User: The target is a TerB family tellurite resistance protein from Bacteroidales.

Target sequence: MNVIFNKQEKYAIVSVLIKIMEADGIIDPHEVEFLDRVLVDLNISEQEMEIIQEYDFGQDTAIIRQLSVEKLKIAKQLFTNMAESDGYSDPRELEIINTLGAL

Starting nanobody, numbered sequentially along the chain: QVQLVESGGGLVQPGGSLRLSCAASGFTRFFVYRGWYRQAPGKQRELVARFDSRGITDYADSVKGRFTISGDNAKNTVYLQMNSLKPEDTAVYYCNAEKYGGLGGVELVDYWGQGTQVTVSS

Advisor: All structures and binding effects here are predictions from modelled interfaces, not measurements.

User: Is R54T with Y100M and G102R likely to hurt the interaction?

Advisor: Yes, it likely hurts a great deal. In the parent sequence, the nanobody's R54 in CDR2 rests on target G25, while Y100 in CDR3 lies against target I27 and V32. G102 has no steady partner. The variant has no reliable pose, so losing the aromatic ring is only one possible cause.

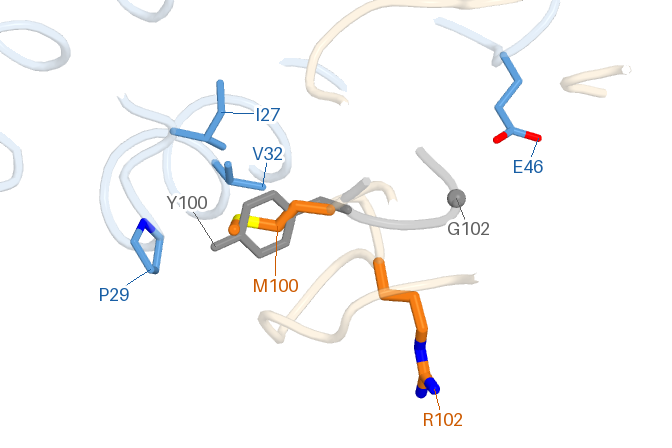
Y100M and G102R near target I27, P29, V32 and E46, with old side chains gray, new ones orange and target residues blue. The close-ups each come from a single predicted structure, whose polar contacts are dashed; only those that persist from model to model count as bonds in the text.

User: Would G26Y, R54Y and L103Q together loosen the binder's grip?

Advisor: Yes, predicted binding is far weaker, with no dependable placement. The backbone of G26 in CDR1 normally hydrogen-bonds to target Q53, and L103 in CDR3 touches target L39, S45 and E46. Tyrosine might strain the glycine's backbone, and glutamine makes a hydrophobic contact polar.

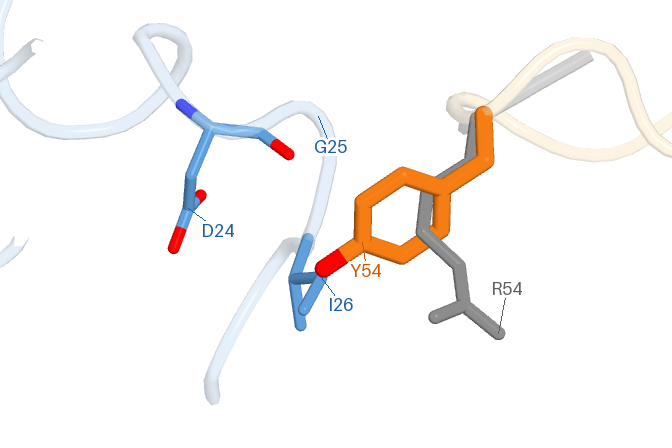
R54Y overlaid on the earlier pose, near target D24, G25 and I26.

User: Is G101E a stronger binder than the parent sequence?

Advisor: No, it is predicted to be about equivalent. Neither glycine nor glutamate at this CDR3 position holds a contact with the target, and the parent sequence stays.

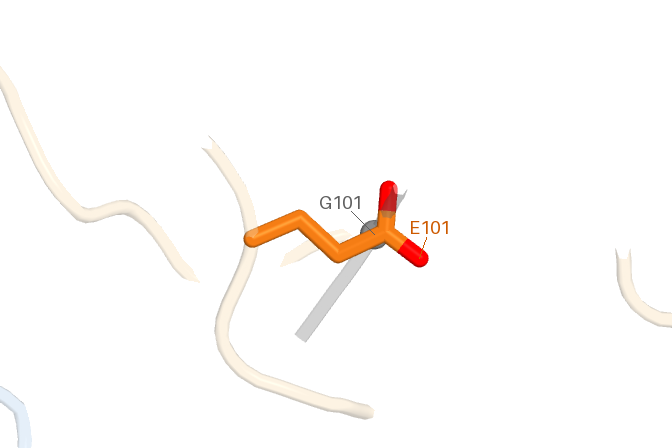
G101E, with no target residue close enough to draw.

User: A colleague thinks T28I with K99N and G104R binds more poorly. Is that so?

Advisor: Yes, much more poorly in the prediction. T28 in CDR1 hydrogen-bonds through its backbone to target Q53, G104 grazes target D36, and K99 has no regular contact. Arginine might seem a good partner for D36, but the variant finds no convincing pose to show such a pairing.

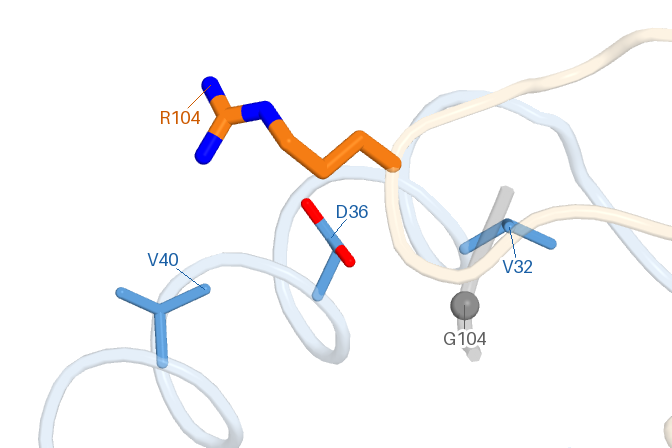
G104R overlaid on the earlier pose, near target V32, D36 and V40.

User: Are G26L, R54S and G102E likely to harm the interaction?

Advisor: Yes, the expected loss is large, and the binding geometry becomes uncertain. Leucine adds bulk where G26 meets target Q53, serine shortens the side chain resting on target G25, and glutamate brings charge toward an acidic surface. Any of these could contribute.

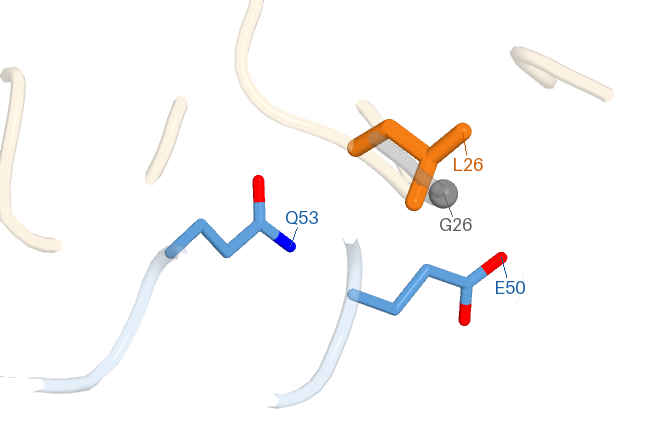
G26L overlaid on the earlier pose, near target E50 and Q53.

User: Would F31Y, G102P and E107R weaken the grip?

Advisor: Yes, severely, according to the model, which cannot settle on a pose. F31 in CDR1 only brushes target I27, and the other two make no lasting contact, so the old contacts explain little. Proline might restrict the shape of CDR3.

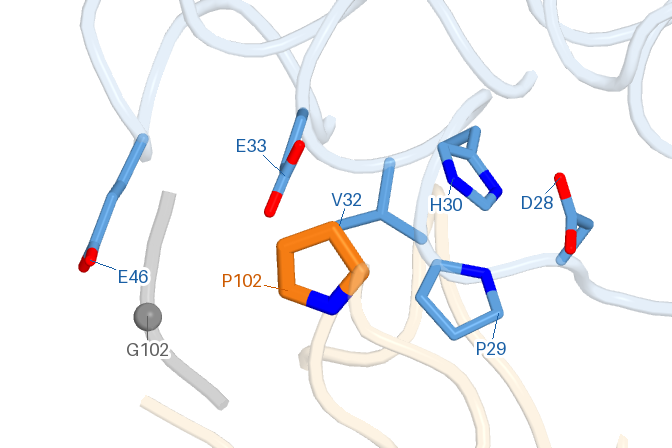
G102P overlaid on the earlier pose, near target P29, V32, E33 and E46.

User: Does F30I with S53F bind more strongly than the parent sequence?

Advisor: No, it is predicted to be far weaker and has no trustworthy pose. F30 in CDR1 nestles among target I18, M21, E22, I27 and L35, while S53 in CDR2 hydrogen-bonds to the backbone of target G25. Isoleucine may fit that largely hydrophobic patch poorly, and phenylalanine cannot make serine's bond.

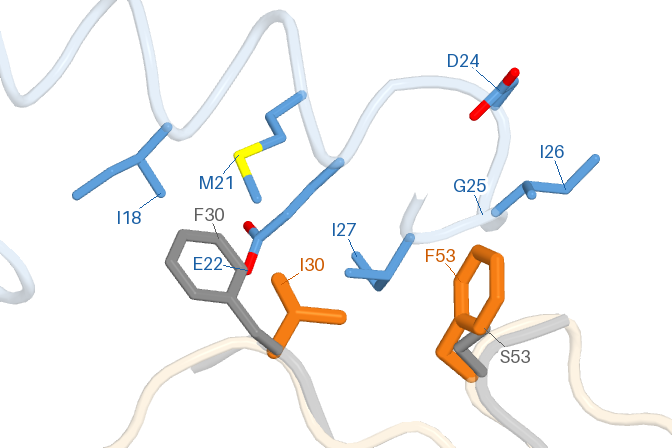
F30I and S53F overlaid on the earlier pose, near target I18, M21, E22, G25 and I27.

User: My colleague suspects that F27L binds more poorly. Do you agree?

Advisor: Yes, computed binding is weaker. The nanobody's F27 in CDR1 lies against target I18, M49 and Q53, and with leucine the pose is no longer well defined. As this is a lone mutation, it suggests that hydrophobicity is not enough here and the ring's size or flat shape matters.

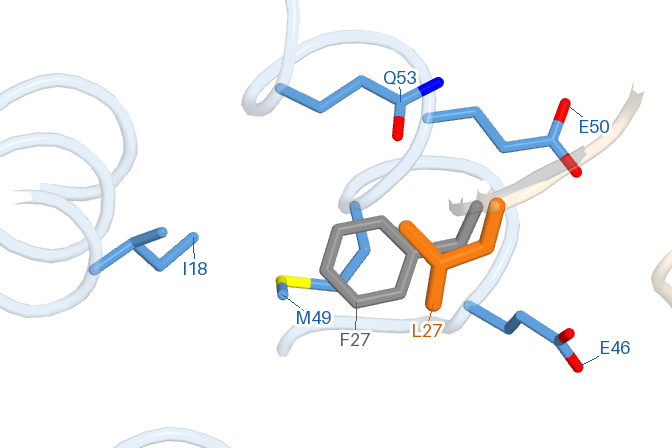
F27L near target I18, M49 and Q53.

User: Is the combination F27Y, F30Y and S53N likely to hurt?

Advisor: Yes, it likely hurts badly, leaving no credible pose. Both rings survive, but each brings a hydroxyl to a mostly nonpolar surface, around target M49 and M21 respectively, where burying it could be costly. Asparagine also replaces the serine bonded to target G25.

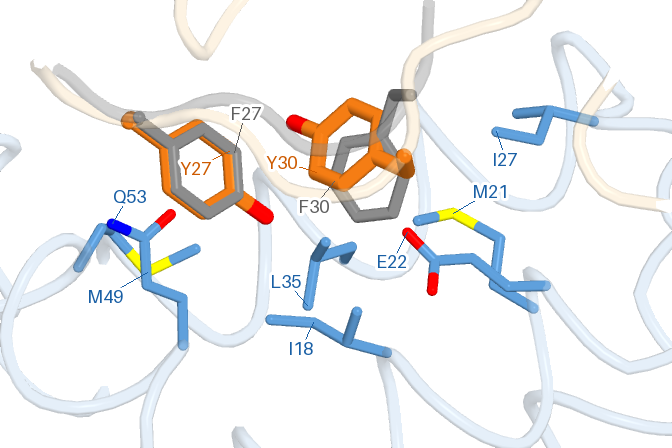
F27Y and F30Y near target I18, M21, I27, L35 and M49.

User: Would F27D, G104S and V106T cost the binder some grip?

Advisor: Yes, a lot of it, by prediction, and no clear pose emerges. Aspartate puts a charge where F27 covers target I18 and M49. Threonine adds polarity where V106 in CDR3 meets target V32 and E33. The first looks most disruptive, though neither is separated from G104S.

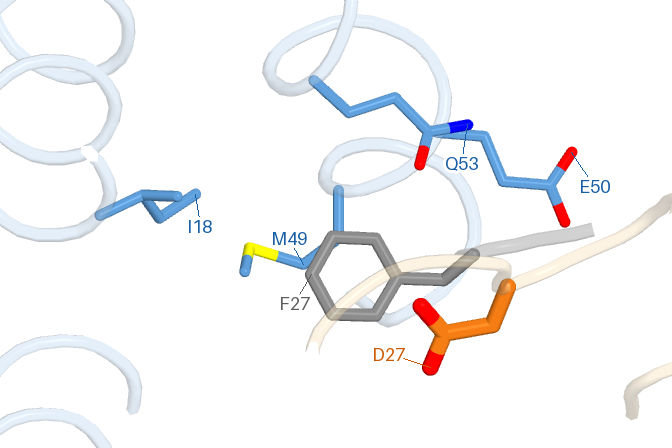
F27D overlaid on the earlier pose, near target I18, M49, E50 and Q53.

User: Is G104A stronger than the parent sequence?

Advisor: No, the two are predicted to be equivalent. Glycine only skims target D36, and alanine has no consistent contact. A methyl group seems tolerated but adds nothing, so it is not kept.

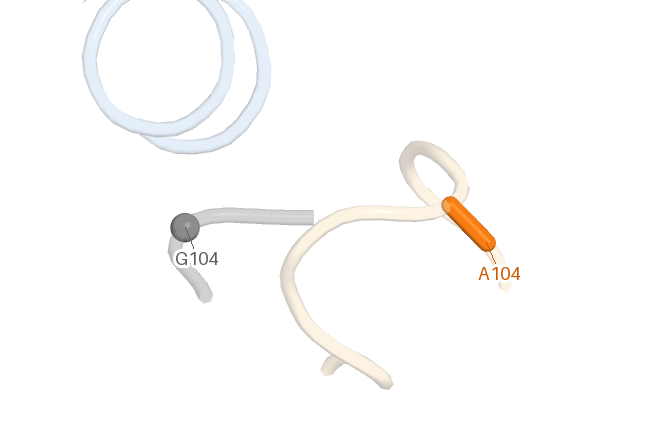
G104A, with the old binder overlaid on the new pose and no target residue near enough to draw.

User: Is my colleague right to expect poorer binding from G102L?

Advisor: No, it is predicted to bind far more strongly. Where glycine had no steady partner, leucine lies against target E46 and M49, and the backbone of neighboring L103 gains a hydrogen bond to target D36. The new side chain probably covers unused nonpolar surface and helps seat CDR3. This becomes the parent sequence.

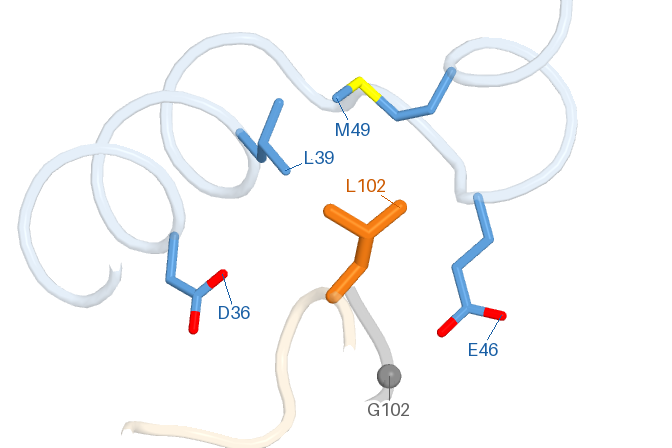
G102L near target D36, L39, E46 and M49.

User: Is R54N with L103I likely to damage the interaction?

Advisor: Yes, it likely does. R54 leans on target G25 and I26, which asparagine hardly reaches. I103 keeps the backbone bond to target D36 but shifts toward S45 and E46. Meanwhile the nanobody's L102 trades target E46 and M49 for L39, and V106 trades P29 for D36. Either the shorter CDR2 side chain or this CDR3 rearrangement could be responsible.

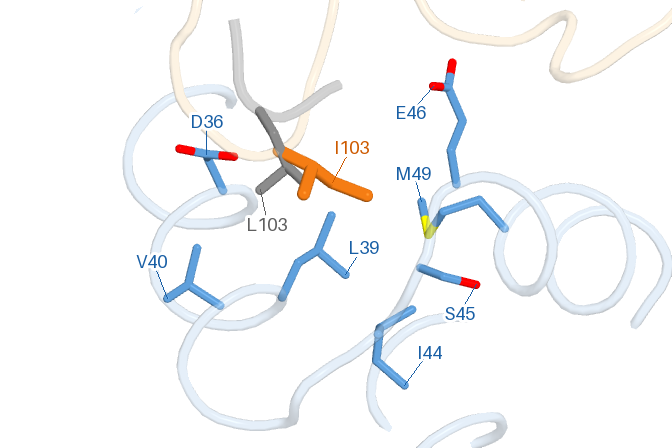
L103I near target D36, L39, S45, E46 and M49.

User: Would E98L, G101E and V106A hurt the grip?

Advisor: No, they are expected to improve it, and all three join the parent sequence. V106 now touches only target P29, whereas alanine also reaches V32 and E33, perhaps because a smaller side chain lets the loop sit closer. Position 98 has no steady contact either way, and E101 lands near the like charge of target E46. No single mutation can take the credit.

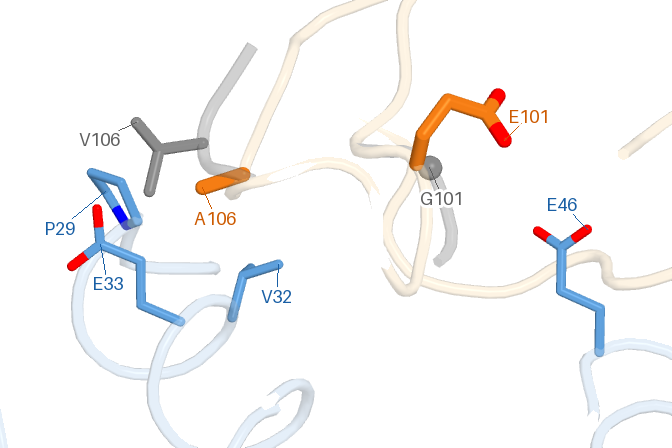
V106A and G101E near target P29, V32, E33 and E46.

User: Does S53T make a stronger binder?

Advisor: No, predicted binding is about the same. Threonine retains the hydroxyl and its hydrogen bond to the backbone of target G25, with no evident gain from the methyl group. The parent sequence keeps serine.

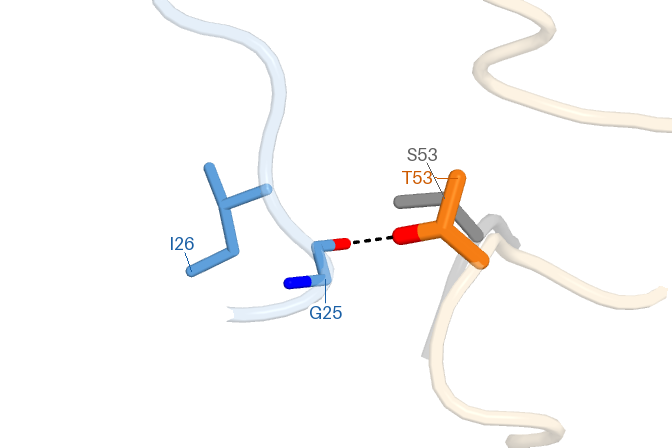
S53T near target G25 and I26.

User: My colleague thinks L102V with G104N binds more poorly. Is that true?

Advisor: No, modelled binding is stronger, and both mutations carry forward. Valine keeps leucine's contacts with target E46 and M49 and adds L39, suggesting that a compact hydrophobic group fits well. Position 104 goes from grazing target D36 to hydrogen-bonding with it, through the backbone rather than the asparagine side chain.

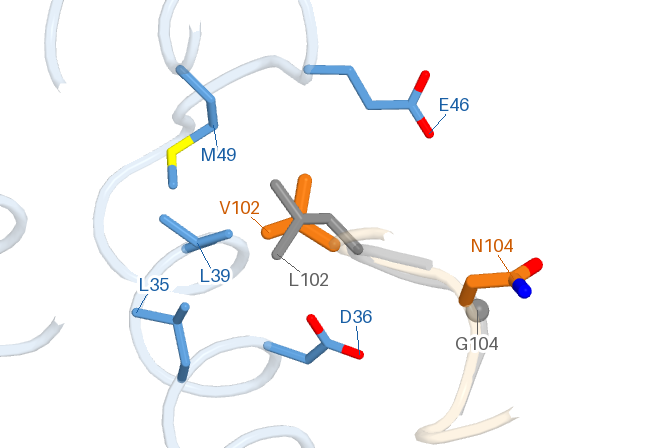
L102V and G104N near target D36, L39, E46 and M49.

User: Are F27M, R54K and N104G likely to hurt the interaction?

Advisor: Yes, they likely do, although the contacts hardly explain it. M27 still meets target M49 and Q53, K54 still meets G25 and I26, and G104 keeps the backbone bond to D36. The visible loss is elsewhere, between the nanobody's F30 and target I27, which may reflect a subtle shift in CDR1.

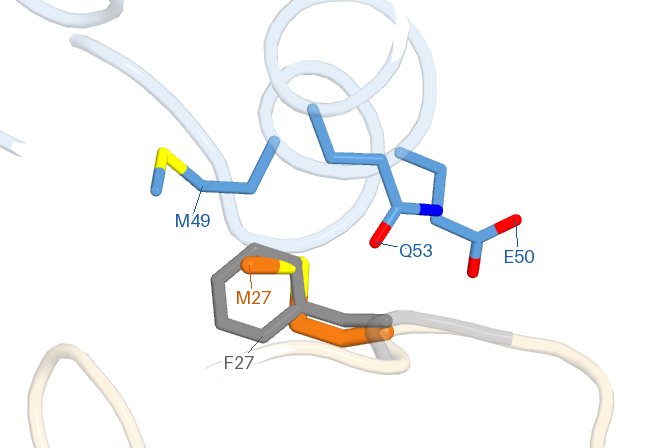
F27M near target M49, E50 and Q53.

User: Would R29L with S53L weaken the binder's hold?

Advisor: Yes, the predicted drop is large, with no stable placement. R29 in CDR1 forms a salt bridge with target E22, rests on Q53 and hydrogen-bonds to its backbone. Leucine can supply neither polar interaction, and the other leucine removes the hydroxyl that bonds to target G25.

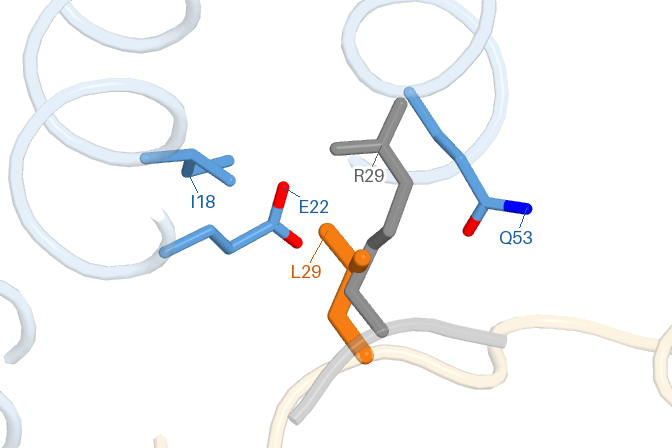
R29L near target I18, E22 and Q53.

User: Is the variant with F30L, S53E and G105R stronger than the parent sequence?

Advisor: Yes, it is predicted to be stronger and becomes the parent sequence. L30 keeps target M21, E22 and I27, gives up I18 and L35, and gains a backbone hydrogen bond to E22. R29 now also presses against E22, though it nears the positive target K19. E53 touches target G25 without serine's hydrogen bond, and positions 104 and 105 lose their backbone bonds to target D36, which R105 merely brushes. Y100 also loses target P29, and A106 loses E33. Closer seating of CDR1 at E22 may help, but these mixed changes do not clearly account for the gain.

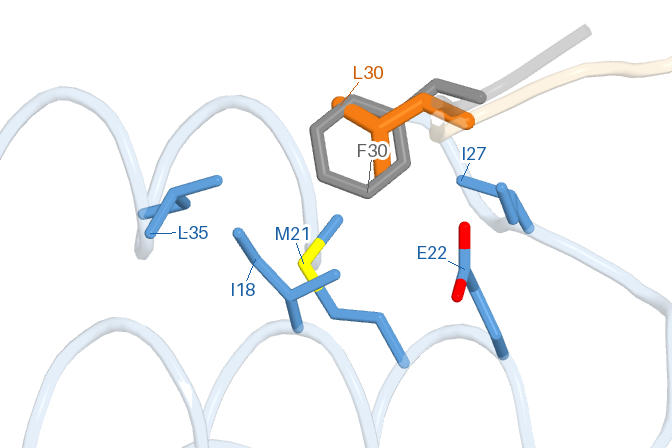
F30L near target I18, M21, E22, I27 and L35.

User: Which design is best overall, and what does this target want?

Advisor: The best carries F30L, S53E, E98L, G101E, G102V, G104N, G105R and V106A. It has a confidently modelled interface and is predicted to bind far better than the start.

Final sequence: QVQLVESGGGLVQPGGSLRLSCAASGFTRLFVYRGWYRQAPGKQRELVARFDERGITDYADSVKGRFTISGDNAKNTVYLQMNSLKPEDTAVYYCNALKYEVLNRAELVDYWGQGTQVTVSS

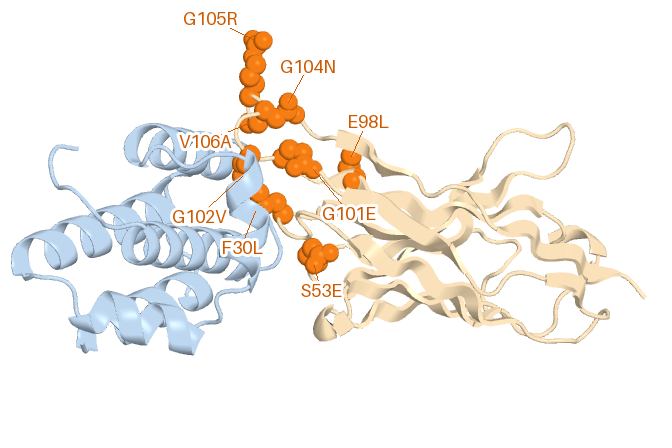
The final complex, with the target pale blue, the binder pale orange and side chains that differ from the start as orange spheres.

In CDR1, the predictions favor backbone hydrogen bonds from G26 and T28 to target Q53, a phenylalanine at 27 against target M49, and R29 paired with target E22. Position 30 suits leucine or phenylalanine against target M21 and I27. In CDR2, they favor the long R54 over target G25 and I26, while position 53 accommodates serine, threonine or glutamate.

In CDR3, the clearest predicted gain comes from a hydrophobic side chain at 102, leucine or valine, against target E46 and M49. Around it, the favored arrangement has Y100 on target I27 and V32, L103 on L39 with a backbone bond to D36, and a small residue at 106 beside P29 and V32.

The predictions argue against leucine at 27. More tentatively, since these mutations only appear in combinations, they disfavor replacing G26, R29 or R54, adding polarity at 27, 30 or 103, bulky hydrophobic groups at 53, and charge or proline at 102.